A lone tryptophan stood among the residues at this site, with arginines, histidines and aliphatic side chains for company. The target was a SnoaL-like domain-containing protein from Actinomycetes, and its partner was a 64-residue minibinder. Every structure and every shift in binding came from computation, and none was checked by measurement.

The target sequence: MTDSALLASLLERVQLLEDKAAIHEVLTAYGPAVDAGDAEAVGELWAEDAVYDVDIRLMEGRDAIMKMVRTRPHQDYIEEGCGHLLDPVHIRVDGDTAVATCHSLLLRRNADSDSFRVWRVSANRFELARIDGSWKIVRRTSRLLDGSTAARDLLASARR

The starting binder: MEIIKIDAPLLEIKRLLKKYEEDEGYTIKPEDYYDDKDNEAGTKFTLINKNGDEKIIIAFEDPA

This is the structural model for those sequences.
């Protein structure tokens, strides 16, 4: 292998590792940003024309997702006390696009007790793209893990 | 016309909609909901059965 070919191979491997790290940073920033009510920080994670498809609600565009953060019920949830948690993500990178899968939990504080309740457990598939040198979420599909095949198929889709 | 606003877990909302559709014969039509001041965001479900009975369910589940 020539020195030039070896350098190109090493740069590709470094790029893959850097891409996975950058995608991990994008996805792990989401929960803290929404729970802080920081609509601008949330918006920075999404492409301008991104889609968030969540069971009974479809948000088309970064601005719709940011509006969700600014409005009820989300504002009520964070005021009462909540956590929007993603578990560790499984990431597949293919050049300038990527797919990630994980679980998400929504935990809410009980106003009348010293406890939190599990409000929602969902499957998530993220589609990401490198846009102007940064990784952005282009599409998030979330489905309730209620025993349905739709949610389980969503998690299984990481192998594709 | 009956209008129900619900702020509940997504599992409960889906179970309620399934009950109206399967047990009571309603056809369910979803659309985005915003109140007049854009302070509340949710999903409006219009339910109509074959007898023409109509109800509206406005669901406020945080999709974040």
């Amino acid at each position: 292998m020539t020195d030039s070919a070896l350098l190109a191979s090493l740069l590709e491997r470094v790029q893959l590792l850097e891409d996975k790290a950058a995608i991990h940073e994008v996805l792990t920033a989401y929960g803290p940003a929404v729970d802080a009510g920081d609509a601008e920080a949330v918006g920075e994670l999404w492409a301008e024309d991104a889609v968030y498809d969540v069971d009974i609600r479809l948000m088309e565009g970064r601005d719709a997702i940011m509006k969700m953060v600014r409005t009820r019920p989300h504002q009520d949830y964070i005021e009462e006390g909540c956590g929007h948690l993603l578990d560790p993500v499984h990431i597949r990178v293919d050049g300038d696009t990527a797919v990630a899968t994980c679980h998400s939990l929504l935990l809410r504080r009980n106003a009348d007790s010293d406890s939190f309740r599990v409000w929602r457990v969902s499957a998530n598939r993220f589609e990401l793209a490198r846009i102007d040198g940064s990784w952005k979420i282009v599409r998030r599909t979330s489905r309730l893990l209620d025993g349905s095949t739709a949610a389980r198929d969503l998690l299984a889709s990481a192998r594709r | 016309m009956e209008i129900i606003k619900i702020d509940a877990p997504l599992l409960e909302i889906k179970r309620l909609l399934k009950k109206y559709e399967e047990d009571e014969g309603y056809t369910i039509k979803p659309e985005d909901y915003y109140d007049d001041k854009d302070n509340e965001a949710g999903t409006k479900f219009t339910l109509i059965n074959k007898n023409g009975d109509e109800k509206i369910i406005i669901a406020f589940e945080d999709p974040a």

Throughout, the mutated residues are the binder's, and the residues they touch are the target's.

We began with Tyr34 to Phe, on the second strand, where the tyrosine lay against Lys67. The predicted effect on binding was essentially nil. Phenylalanine kept that contact, so the hydroxyl seemed dispensable.

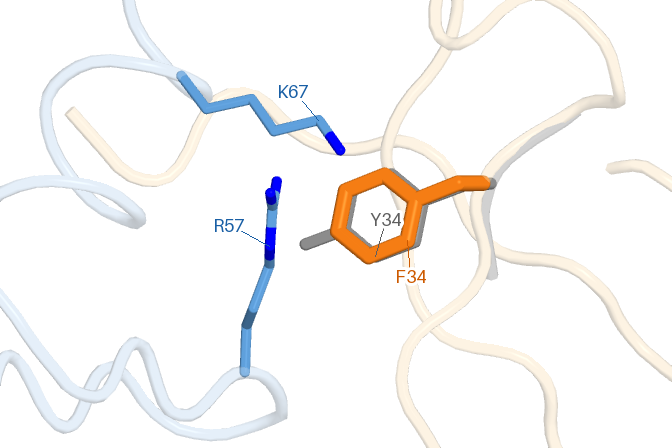
Tyr34 to Phe beside Arg57 and Lys67, with the old side chain gray, the new one orange and target residues blue. These views use one predicted model apiece and draw its polar contacts as dashes; the text follows the consensus of the predictions, so the two can differ.

Next came Leu10 to Trp with Ala41 to Asp. The helical leucine touched Asp55, Ile56, Arg120 and Leu144, while the alanine, on the third strand, made a backbone hydrogen bond with Arg72. There was reason to expect weaker binding. Aspartate gained a salt bridge to Arg57, but tryptophan lost Arg120, and the binder's Lys14 lost its bridge to Asp55. The bulky ring may have unsettled the helix.

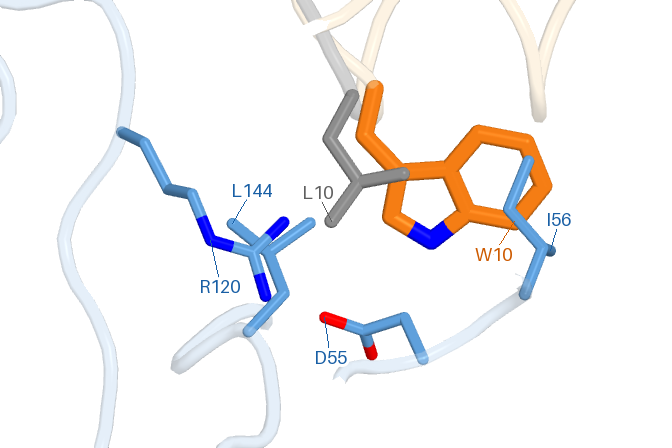
Leu10 to Trp among Asp55, Ile56, Arg120 and Leu144.

In the tail we tried Glu61 to Trp and Ala64 to Ser. The glutamate paired with Arg120; the terminal alanine nestled against Val34, Met68 and His84, its backbone bonded to Tyr52. Once these were introduced, the modelled interaction weakened. Tryptophan traded the salt bridge for packing, and serine only grazed its surroundings. Either loss could have been responsible.

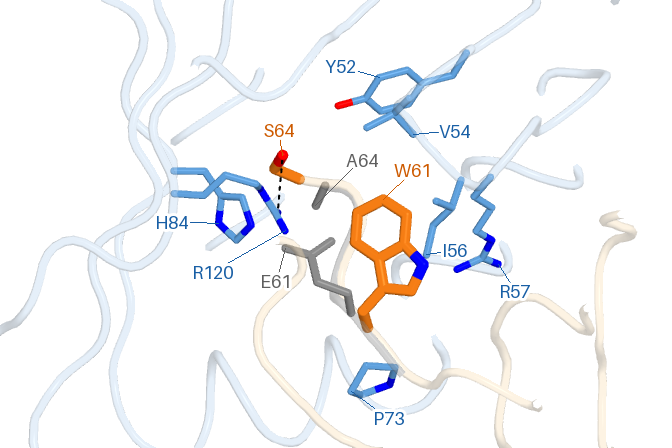
Ala64 to Ser and Glu61 to Trp near Tyr52, His84 and Arg120.

Another step combined Ile13 to Ala, Ala41 to Asp and Ala64 to Val, altering residues that met Ile56, Arg72 and the Val34 pocket, respectively. Together they weakened predicted binding. Aspartate again reached Arg57, but position 13 let go of Ile56, and valine lost Val34 and Met68 despite new backbone bonds. Lost hydrophobic contact was a plausible cost.

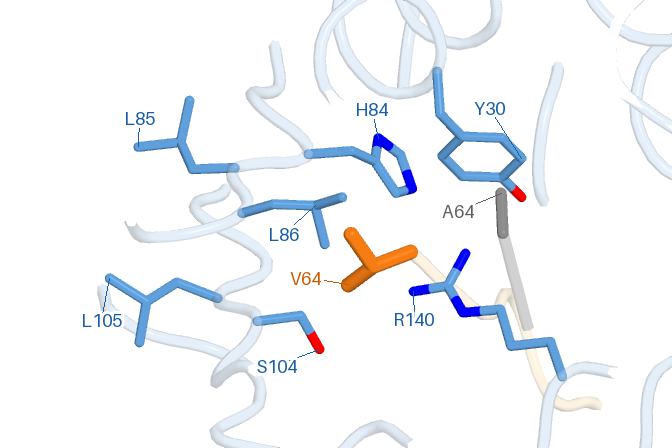
Ala64 to Val near Tyr30, His84, Ser104 and Arg140.

Leu11 to Ser changed a helical residue resting on Leu144. Computed binding was on par with the running best, still the starting design. Serine hardly reached Leu144, suggesting that this contact contributed little.

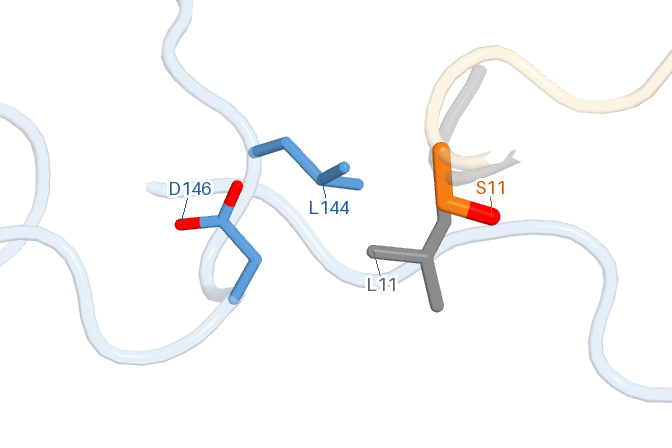
Leu11 to Ser beside Leu144 and Asp146.

Then we took Ala41 to Asp alone, where only the backbone had engaged Arg72. The prediction was favorable, and this became the running best. Aspartate kept the backbone bond, bridged to Arg57 and hydrogen-bonded to Thr71, while the binder's Asn39 gained contacts with Arg70 and Thr71. A carboxylate apparently suited this basic edge, and the earlier setbacks probably came from its companion mutations.

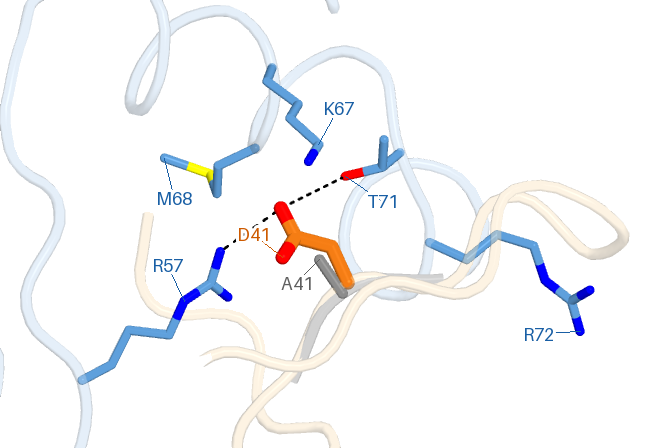
Ala41 to Asp among Arg57, Thr71 and Arg72.

On that background came Ala8 to Arg, Phe60 to Val and Asp62 to Asn. The alanine brushed Trp119, the phenylalanine lay on Pro73, and the aspartate hydrogen-bonded to His74 and His84. We could expect binding to be neither stronger nor weaker. Arginine stayed peripheral, valine retained Pro73, and asparagine kept the His74 bond, which perhaps sufficed.

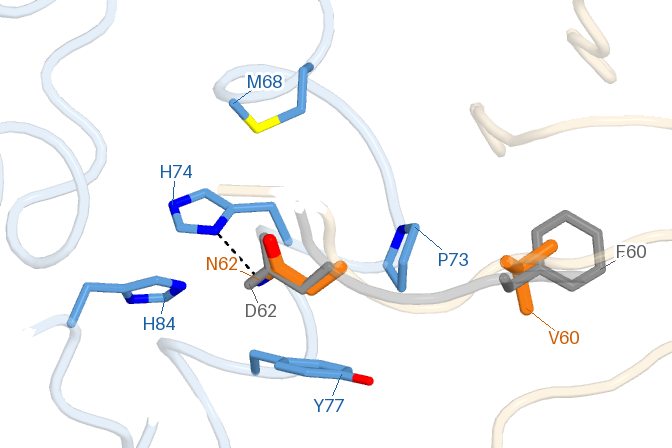
Asp62 to Asn and Phe60 to Val near Pro73, His74 and His84.

Leu10 to Val, Ile13 to Val and Glu61 to Asp shortened two helical residues touching Ile56 and the tail's partner for Arg120. With these in place, the predicted interaction weakened. The salt bridge and position 13's contact survived, but Val10 lost Ile56 and Arg120, and the binder's Ala64 lost its bond to Tyr52. Reduced reach may have loosened the fit.

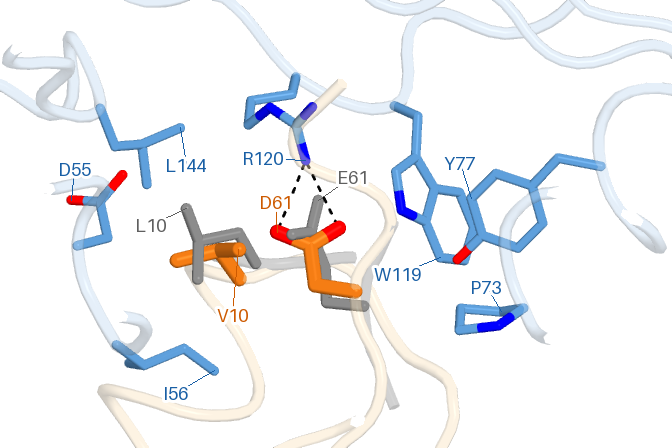
Glu61 to Asp and Leu10 to Val near Asp55, Ile56 and Arg120.

We returned to Tyr34 to Phe, against Lys67, now with Asp41 present. It left predicted binding about the same. The ring again lay on the lysine without needing a hydroxyl.

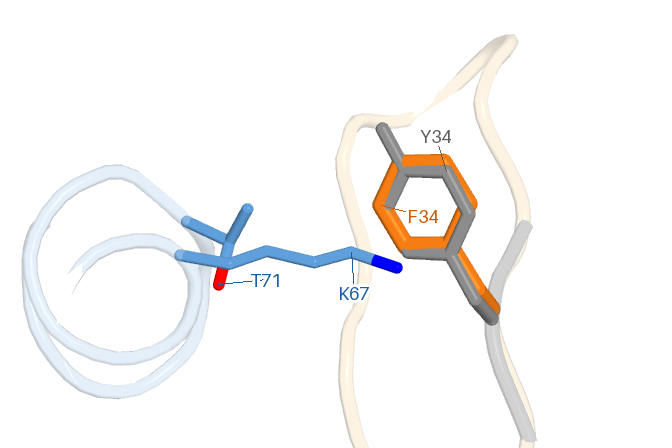
Tyr34 to Phe beside Lys67 and Thr71.

Tyr34 to Ile removed that ring, alongside Glu40 to Asp, where the glutamate skimmed Arg72. Modelled binding was level with the running best. Isoleucine largely left Lys67, but salt bridges formed from the binder's Asp40 to Arg72 and its Asp36 to Lys67. Gains and losses may have cancelled.

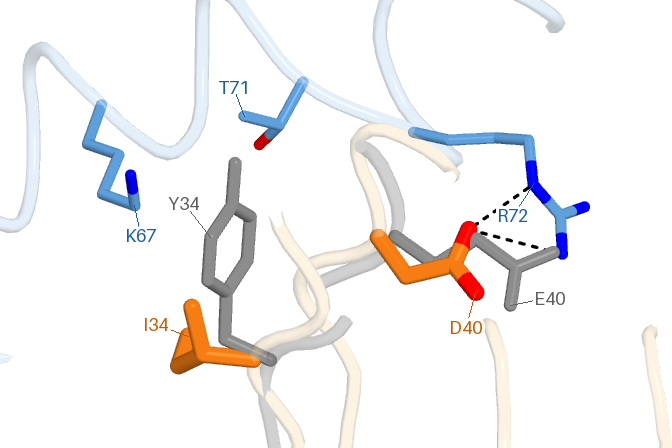
Tyr34 to Ile and Glu40 to Asp near Lys67 and Arg72.

Pro63 to Glu replaced a tail residue lying on Val54, Met59 and Met68, its backbone bonded to Tyr52. The calculation showed no real effect. Glutamate kept that bond and exchanged Met68 for Arg57, so proline's ring appeared unnecessary.

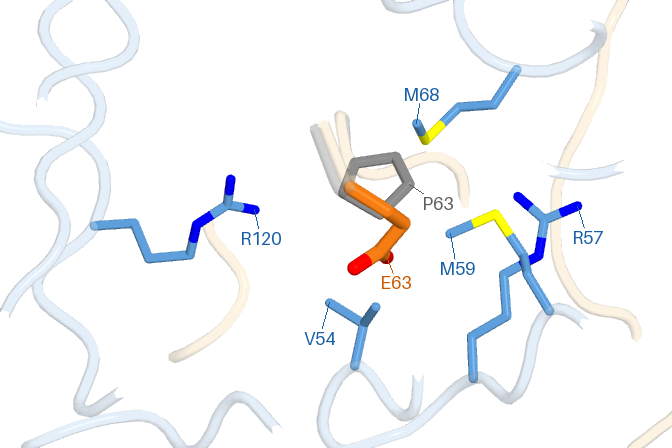
Pro63 to Glu among Val54, Arg57, Met59 and Met68.

We then paired Leu10 to Val with Ala59 to Leu, at the helix contact around Ile56 and a fourth-strand position just short of that same residue. There was reason to expect much weaker binding. Leu59 reached Ile56 and Val10 lost Asp55, while the binder's tail lost backbone bonds to Arg120 and Tyr52. Added bulk may have displaced the tail, though neither mutation was isolated.

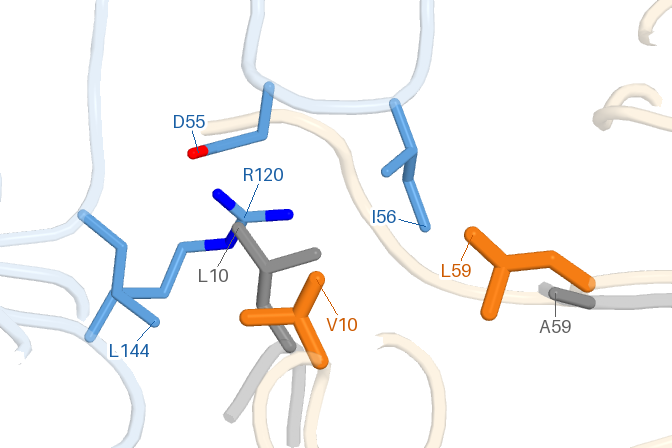
Leu10 to Val and Ala59 to Leu near Asp55, Ile56 and Arg120.

Asp62 to Tyr changed the residue that bonded to His74 and His84 and, through its backbone, to Arg120. Once it was introduced, the computed interaction weakened sharply. Tyrosine pressed against Met68, His74 and Tyr77 but made none of those bonds. Packing apparently could not replace a compact polar group.

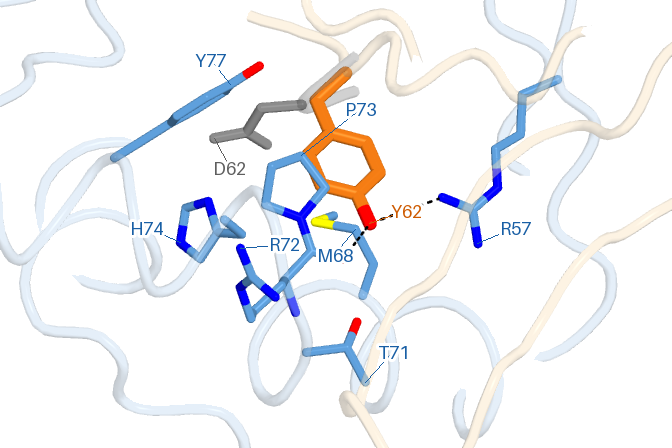
Asp62 to Tyr among Met68, His74 and Tyr77.

Asp62 to Trp put a different ring at that histidine-bound position. It greatly weakened predicted binding. The same hydrogen bonds vanished and, as with tyrosine, the binder's Lys14 lost its bridge to Asp55, hinting that bulk here shifted the whole binder.

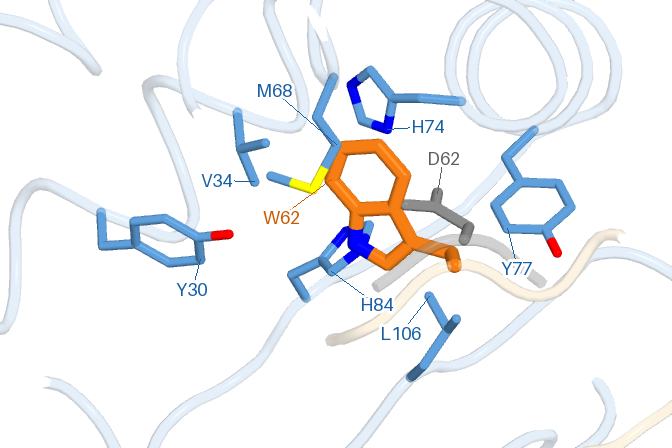
Asp62 to Trp near Met68, His74, Tyr77 and His84.

Asp41 to Trp, Ala59 to Trp and Ala64 to Gln enlarged the partner of Arg57, the neighbor of Ile56 and the terminal residue by Val34. Predicted binding was worse than that of the running best. Both tryptophans found packing and glutamine bonded to Ser104, but the Arg57 bridge and the terminal hydrophobic contacts disappeared, probably outweighing those gains.

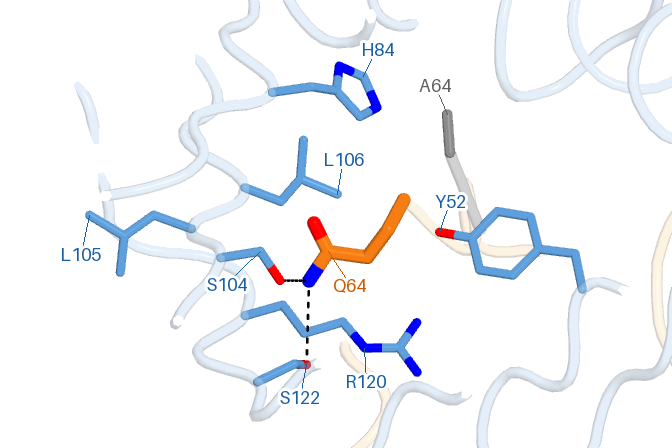
Ala64 to Gln near Tyr52, Ser104 and Arg120.

Pro9 to Ala, Glu40 to Lys and Asp62 to Ser altered contacts with Trp119, Arg72 and the two histidines, respectively. The prediction was unfavorable. Alanine still touched Trp119, but lysine brought positive charge beside Arg72, and serine made neither histidine bond. Repulsion, lost hydrogen bonding or both could explain it.

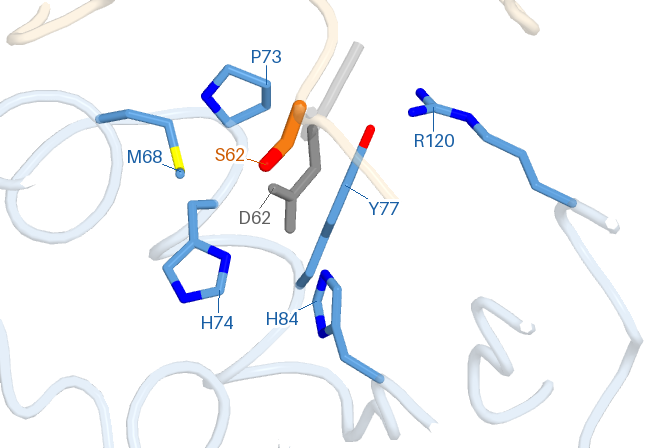
Asp62 to Ser near His74, Tyr77, His84 and Arg120.

Then came Thr43 to Val, Asn51 to Asp and Phe60 to Leu. The threonine, on the third strand, bonded to the backbone of Ile56; the asparagine, in a loop, had no lasting contact; the phenylalanine rested on Pro73. There was reason to expect stronger binding, and this became the running best. Valine gave up the hydrogen bond, Asp51 stayed clear of the target, and leucine kept Pro73. Although the binder's Pro63 regained Arg57, the contacts did not really explain the gain.

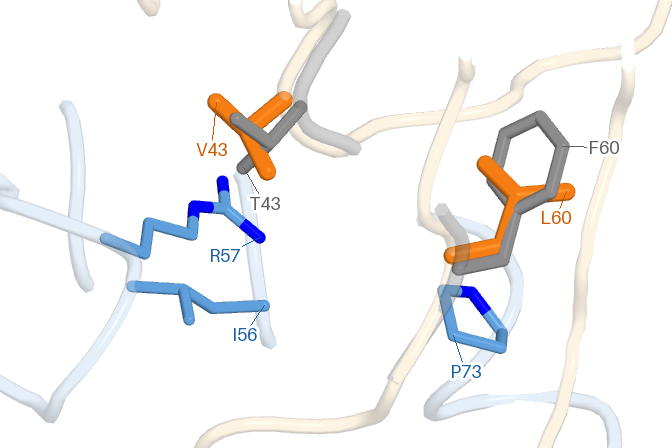
Phe60 to Leu and Thr43 to Val near Ile56, Arg57 and Pro73.

To this we added Asp7 to Glu and Pro63 to Met. The aspartate, on the first strand, bonded to Tyr77; the proline touched Val54, Arg57, Met59 and Met68. With both introduced, the modelled interaction strengthened, and they were kept. Glutamate bridged to Arg72, despite lying near the like-charged Asp76, and methionine traded Met59 and Met68 for Ile56. Longer reach may have helped at either position.

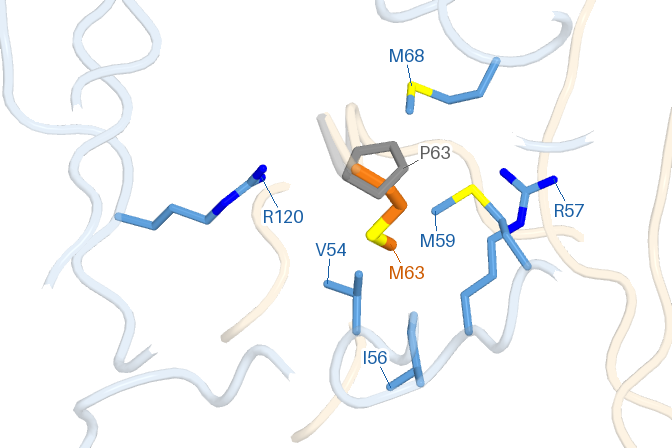
Pro63 to Met among Val54, Ile56, Arg57, Met59 and Met68.

That design was the best overall, predicted to bind far better than the start, with a confidently modelled interface. It carried Glu7, Asp41, Val43, Asp51, Leu60 and Met63.

The final binder: MEIIKIEAPLLEIKRLLKKYEEDEGYTIKPEDYYDDKDNEDGVKFTLINKDGDEKIIIALEDMA

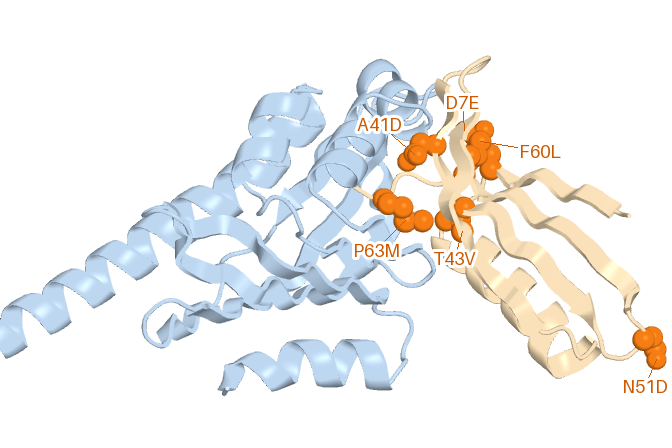
The final complex, with the target pale blue, the binder pale orange and the changed side chains as orange spheres.

So what did this target want? The predictions favored a compact hydrogen-bonding residue at binder position 62, facing the target's His74 and His84: aspartate, with asparagine apparently tolerated. They favored aspartate at 41, pairing with the target's Arg57 while the backbone held Arg72. On evidence from combined mutations only, they also favored leucine at 10 and isoleucine at 13 against the target's Ile56, glutamate at 61 for its Arg120, small alanines at 59 and 64, and glutamate at 7 with methionine at 63. Binder positions 11, 34 and 60 looked forgiving.

The clearest thing the predictions disfavored was an aromatic ring at 62. More tentatively, they argued against bulk at 59, resizing the residues at 10 or 64, and placing positive charge beside the target's Arg72.